# Designing a nanobody against a YgiT-type zinc finger protein

The binder covered a surface where histidine, aromatic side chains and a glutamate projected from β-strands, flanked by helical residues on one side and cysteine-bearing loops on the other. The target was a YgiT-type zinc finger domain-containing protein from Chloroflexota, possibly a single domain of it. All structures and outcomes here were computed, not measured.

Target: MKNCSFCQGAVESAHIEHVHRWQGRLYILRNVPVEVCNQCGEVYFTPQALKSMDAIVMGKEEPQEYREVPVYTL

Starting nanobody: QVQLQESGGGLVQAGGSLRLSCAASGNSFSFYATGWYRQAPGKEREFVAAIGIRGKIKYADSVKGRFTISRDNAKNTVYLQMNSLKPEDTAVYYCASLGHIYWGQGTQVTVSS

A model of the two together, with the target as the first chain:
Amino acid sequence: MKNCSFCQGAVESAHIEHVHRWQGRLYILRNVPVEVCNQCGEVYFTPQALKSMDAIVMGKEEPQEYREVPVYTL
Amino acid sequence: QVQLQESGGGLVQAGGSLRLSCAASGNSFSFYATGWYRQAPGKEREFVAAIGIRGKIKYADSVKGRFTISRDNAKNTVYLQMNSLKPEDTAVYYCASLGHIYWGQGTQVTVSS
């Protein structure tokens, strides 16, 4: 994209870590290619990132590691 | 390949409410940054509301205070709560991922006087 949908600022390429929830599971996705607005900081997934992340959660790629997450009931 | 599907439209009397849903087809990441747009017959498609990955929200002036956009990450769904509906809100409502917009079939909202 050329400009931010919220403030019309320029967008720049970057990489982020993103946590995704699907059907009661959590996925930690590292090094996700995004565009970031240099004015307001809003983040956009690229079409390539969307396609790659979809393939991962459909089970087409093996995870590199698993992390333990503490769960609490209050 | 990424598809968002709109639902929740219908016929409602003026002053009434509807809640539109925008859900990913399968496990899609497109819902995180979603815009709602609408098109009435004979008019250009116009922006309604948007929510970004970081939760930034924007509304068109014509719907501020009446419409509320929200996102449920556990259900991978974005909602548009439409209150105090007016006949001029009658349109086909579309959702699309921000920045990389692919238009679906839309959902019809009809507000009778």
């Amino acid at each position: 994209m050329k400009n931010c949908s919220f403030c019309q600022g320029a967008v720049e390429s970057a990489h982020i870590e993103h946590v995704h929830r699907w059907q009661g599971r959590l996925y930690i996705l590292r090094n996700v290619p995004v565009e970031v607005c240099n004015q307001c900081g809003e983040v956009y997934f690229t079409p390539q990132a969307l396609k790659s992340m979809d393939a991962i959660v459909m089970g087409k790629e093996e995870p590199q590691e698993y992390r333990e997450v503490p769960v609490y009931t209050l | 390949q990424v598809q968002l599907q709109e639902s929740g439209g219908g016929l409602v009397q003026a002053g009434g409410s509807l809640r539109l849903s925008c859900a990913a087809s399968g496990n899609s990441f497109s819902f995180y940054a979603t815009g709602w747009y609408r098109q009435a017959p004979g008019k250009e498609r116009e922006f309604v509301a948007a929510i970004g990955i970081r939760g930034k929200i924007k509304y068109a002036d014509s719907v501020k205070g009446r419409f509320t956009i929200s996102r449920d990450n556990a259900k991978n769904t974005v909602y548009l709560q439409m209150n105090s509906l007016k006949p001029e809100d009658t349109a086909v409502y579309y959702c699309a991922s921000l920045g990389h917009i692919y238009w679906g079939q839309g959902t019809q909202v009809t507000v009778s006087s």

Numbering runs sequentially along each chain, without an antibody scheme. Each variant was made from, and compared with, the best design so far, called the incumbent.

## G52K

Binder Gly52, in CDR2, grazed target Phe6 and Glu42. The lysine variant's predicted binding fell far below the incumbent's. No reliable pose emerged, perhaps because this position had no room for a side chain.

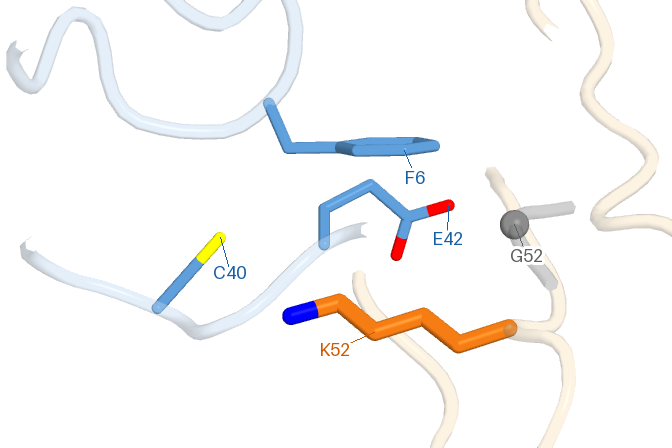
G52K beside target Phe6, Cys40 and Glu42, with the old residue gray, the new one orange and target residues blue. Each close-up shows one of several predicted models, with close polar atoms joined by dashes; the discussion ignores those that don't recur across predictions.

## Y32N, R54S and H100P

In CDR1, Tyr32 hydrogen-bonded to target His18 and His20 and touched Phe45. Arg54 bonded through its backbone to target Glu42, while His100 in CDR3 had no steady partner. In the model, these mutations left the binder better at binding, and all three were carried forward.

The pose shifted. Asn32 bonded to the target's Phe45 backbone and touched Leu50, Ser54 added a side-chain bond to Glu42, and Pro100 met Pro47. Short polar groups may have allowed a closer fit, but no mutation could be credited individually.

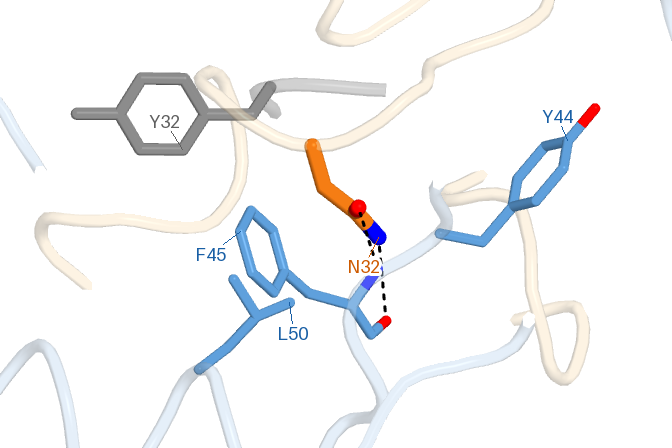
Y32N near target Tyr44, Phe45 and Leu50, with the old binder superposed on the new pose.

## S28G, S54T and L98F

Ser28 hydrogen-bonded to target Asp54, Ser54 to Glu42, and Leu98 rested against Tyr44. The variant was predicted to associate less readily than the incumbent. In a shifted pose, Gly28 lost its bonds and Thr54 its backbone bond, while Phe98 added target Ser5. The lost bonds may have outweighed the added packing.

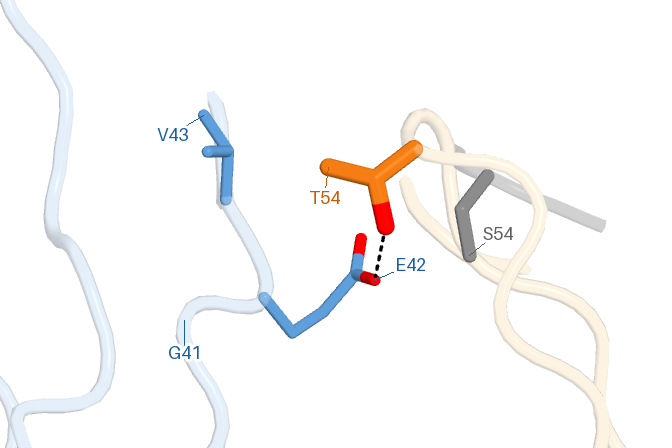
S54T beside target Gly41, Glu42 and Val43.

## G52W, S54Y and K58I

Gly52 lay near target Phe6 and Glu42, Ser54 bonded to Glu42, and Lys58 leaned on Phe6. The modelled complex appeared far less stable, and it lacked a dependable pose. Crowding at position 52 would fit the lysine result, although the other mutations could have contributed.

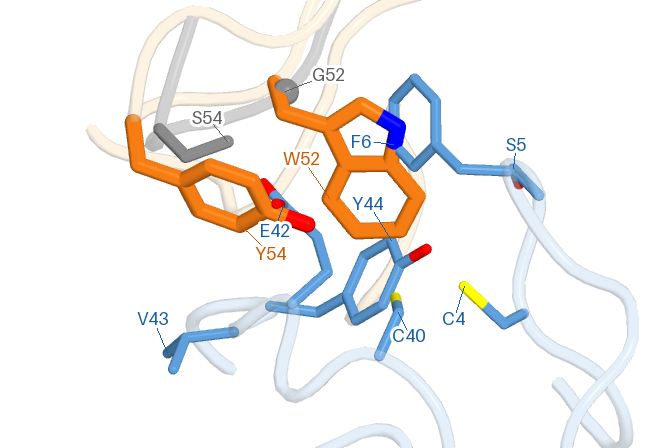
S54Y and G52W superposed on the earlier pose, near target Phe6, Cys40, Glu42 and Tyr44.

## F31D, I57T and G99Y

Phe31 contacted target His20 and Phe45, Ile57 brushed Phe6, and Gly99 skimmed Met1 and Tyr44. This form was predicted to perform worse. Asp31 bonded to His20, Thr57 stayed peripheral, and Tyr99 bonded to target Glu35 while touching Met1, Tyr44, Phe45 and Pro47. These gains did not explain the decline, though placing a charge beside Phe45 may have been costly.

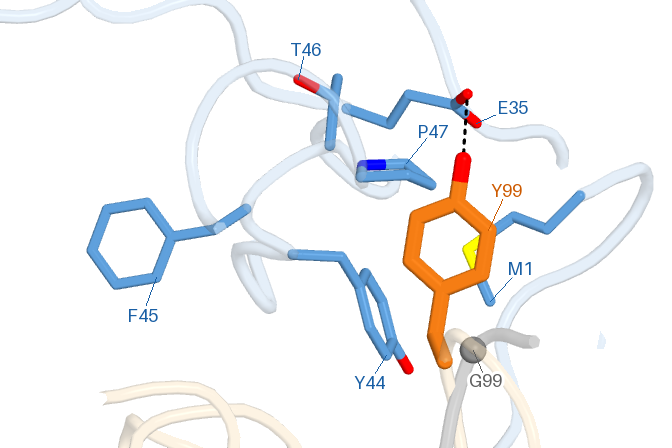
G99Y near target Met1, Glu35, Tyr44 and Pro47, with the old binder superposed on the new pose.

## S54L

Ser54 held target Glu42 through both backbone and side chain. With leucine, predicted binding underperformed the incumbent's. Leu54 lost both bonds and only brushed Gly41, Glu42 and Val43, suggesting that this acidic spot preferred a hydrogen-bond donor.

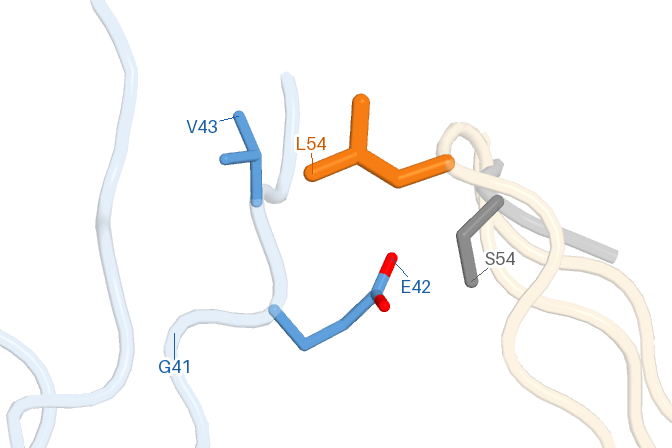
S54L beside target Gly41, Glu42 and Val43.

## F29M, L98I and G99I

Phe29 touched target Leu50, Leu98 touched Tyr44, and Gly99 lay near Met1 and Tyr44. The mutations left the modelled binder far worse at binding. Adjacent β-branched isoleucines might have strained CDR3, but without a credible pose the cause remained open.

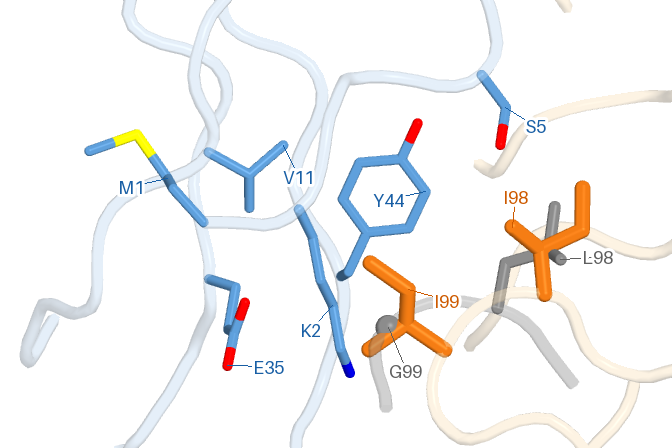
G99I and L98I near target Met1, Ser5, Glu35 and Tyr44.

## I53S, I57T and G99Y

Ile53 lay against target Val43 and Phe45, its backbone bonded to Glu42. Ile57 and Gly99 made only glancing contacts. The variant was predicted to associate less readily.

Ser53 added bonds to Glu42 and the Val43 backbone, and Tyr99 again spread across the target, but Ser54 lost its backbone bond. I57T and G99Y had now shared two setbacks, casting suspicion on the pair without separating them.

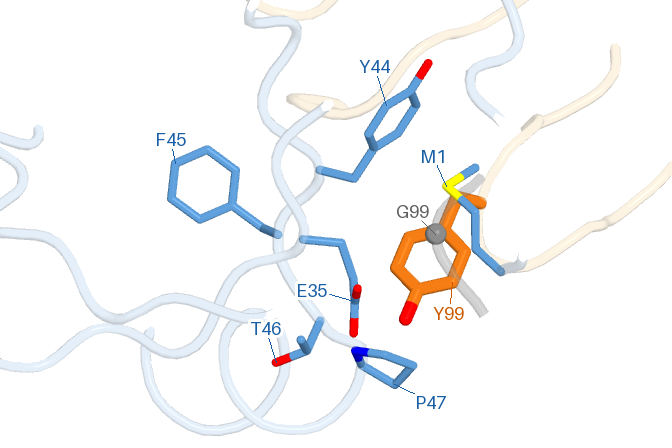
G99Y near target Met1, Glu35, Tyr44, Phe45 and Pro47.

## S28N, I51W and G99H

Ser28 bonded to target Asp54, Ile51 grazed Phe6, and Gly99 skirted Met1 and Tyr44. The computed complex appeared far less stable. No pose was trustworthy. Position 51 usually faces a nanobody's core, where tryptophan might have disrupted CDR2.

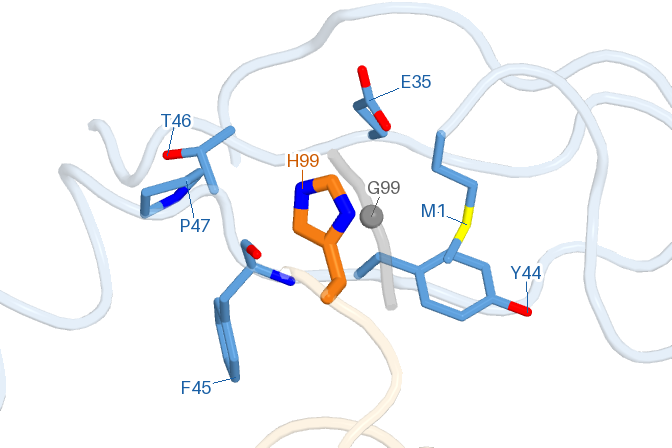
G99H near target Met1, Glu35, Tyr44, Phe45 and Pro47.

## I53S

Ile53 offered hydrophobic contact to target Val43 and Phe45 and a backbone bond to Glu42. The serine form was predicted to perform better and became the incumbent.

Ser53 kept that bond and added others to Glu42 and the Val43 backbone, while Lys58 gained one to the target's Ser5 backbone. A small hydroxyl apparently suited this strand's exposed polar groups. The result also implicated I57T, G99Y or both in the earlier triple's decline.

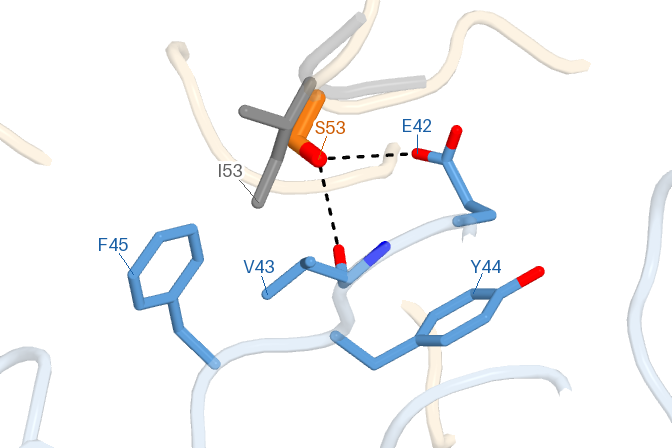
I53S beside target Glu42, Val43, Tyr44 and Phe45.

## L98E

Leu98 rested on target Tyr44. The glutamate variant's predicted binding fell far short of the incumbent's. Glu98 bonded to target Ser5 but gave up Tyr44, and a carboxylate was probably a poor replacement for hydrocarbon beside that ring.

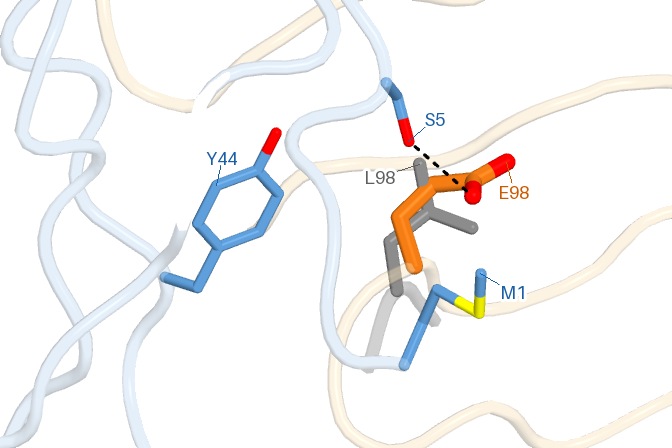
L98E near target Met1, Ser5 and Tyr44.

## I51F, S54N and Y102G

Ile51 grazed target Phe6, Ser54 bonded to Glu42, and Tyr102 brushed Pro47 and Leu50. In the model, the binder became far worse at binding, with no convincing pose. An aromatic at position 51 was again a suspect, though never tested alone.

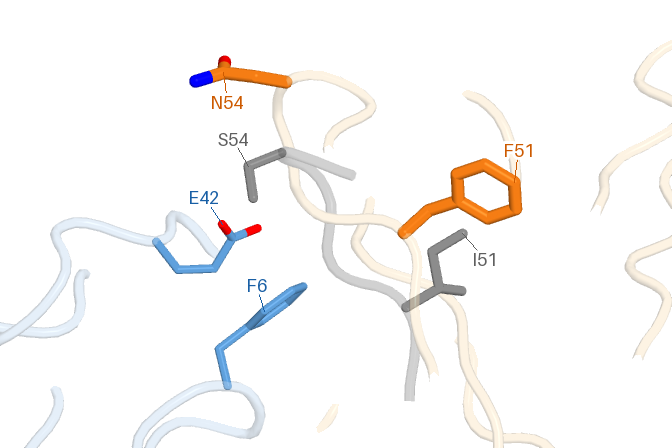
S54N and I51F near target Phe6 and Glu42.

## S28I, F31I and N32Y

Ser28 bonded to target His20 and Asp54. Phe31 nestled among His20, Phe45, Leu50 and Met53, and Asn32 bonded to the Phe45 backbone. The variant was predicted to associate far less readily.

Ile28 traded its bonds for contact with target Trp22, Ile31 had no steady partner, and Tyr32 bonded to His20 instead of Phe45. Together they appeared to dismantle CDR1's fit.

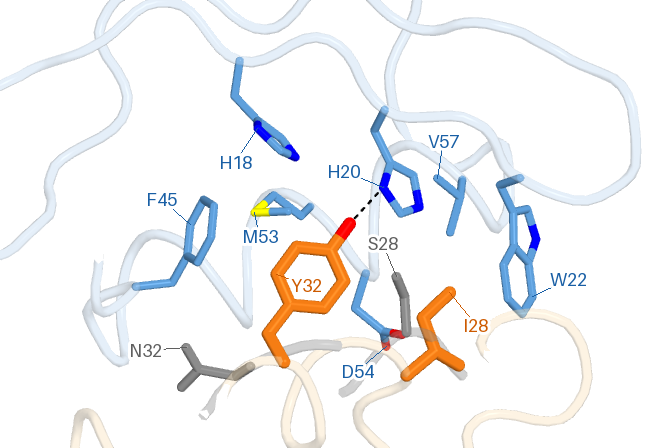
N32Y and S28I near target His20, Trp22, Phe45, Met53 and Asp54.

## N32L, S53W and S54L

Asn32 bonded to the target's Phe45 backbone, both serines to Glu42, and Ser53 also to Val43. The modelled complex appeared far less stable. Leu32 kept its packing and Trp53 reached target His18, but all three positions lost their side-chain hydrogen bonds. Hydrophobic bulk evidently did not compensate.

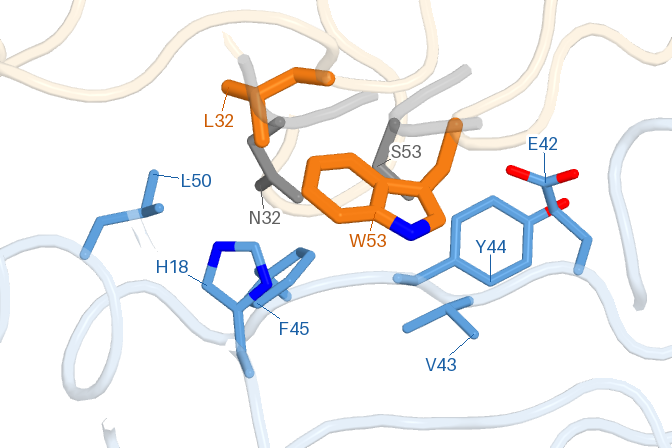
S53W and N32L near target His18, Glu42, Val43, Phe45 and Leu50.

## F31Y

Phe31 sat among target His20, Phe45, Leu50 and Met53. The tyrosine form was predicted to perform worse. Tyr31 kept His20 and bonded to the target's Arg21 backbone, but lost the other three partners. Satisfying the hydroxyl may have drawn the ring off this hydrophobic patch.

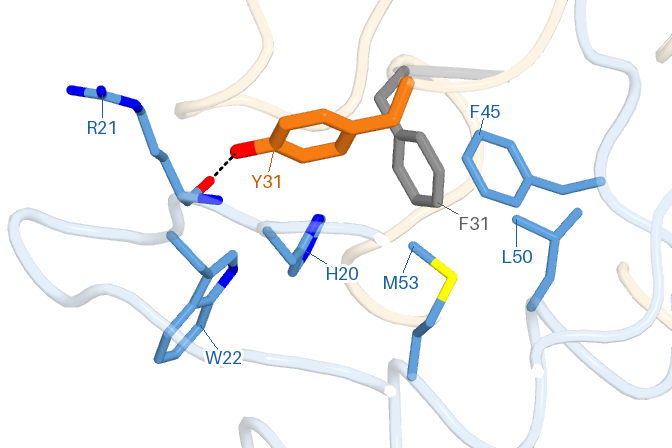
F31Y near target His20, Arg21, Phe45, Leu50 and Met53.

## K56R

Lys56 touched target Phe6 and Cys40, bonded to the Cys40 backbone and formed a salt bridge with Glu42. The arginine variant's predicted binding underperformed the incumbent's. Arg56 retained only Phe6, suggesting that its broad guanidinium could not fit where lysine's compact amine had.

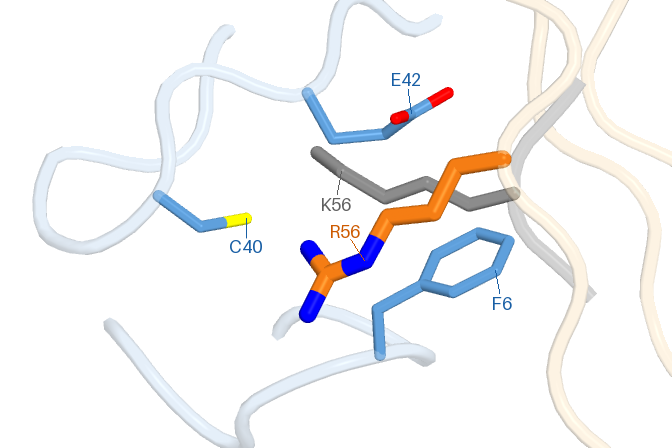
K56R beside target Phe6, Cys40 and Glu42.

## What this target wants

The best design combined Y32N, I53S, R54S and H100P. Its predicted binding was far better than the starting nanobody's, with moderate confidence in the interface.

Final nanobody: QVQLQESGGGLVQAGGSLRLSCAASGNSFSFNATGWYRQAPGKEREFVAAIGSSGKIKYADSVKGRFTISRDNAKNTVYLQMNSLKPEDTAVYYCASLGPIYWGQGTQVTVSS

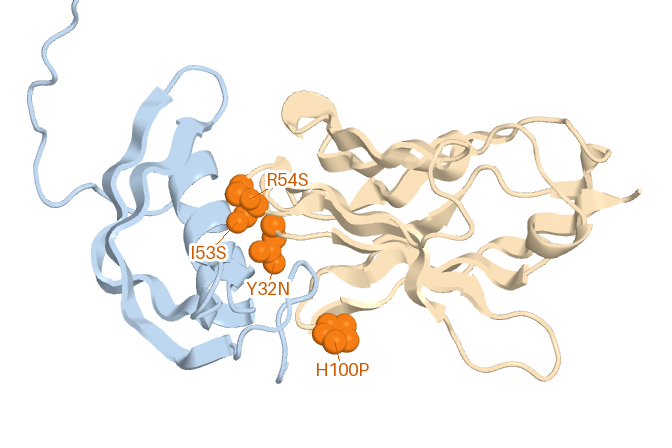
The whole final complex, with the target pale blue, the binder pale orange and the changed side chains as orange spheres.

The predictions favored small hydroxyls at binder positions 53 and 54, with lysine at 56, all engaging target Glu42. They favored phenylalanine at 31 against the target's Phe45, Leu50 and Met53, and leucine at 98 against Tyr44. Ser28 and Asn32 supplied further hydrogen bonds, although neither was tested alone.

The predictions disfavored large side chains at 52, leucine at 54 and glutamate at 98, as well as the seemingly conservative F31Y and K56R. Aromatics at 51 and larger residues at 99 also fared poorly, but only in combinations. Added contact seldom appeared to repay the loss of a well-placed hydrogen bond or hydrophobic fit.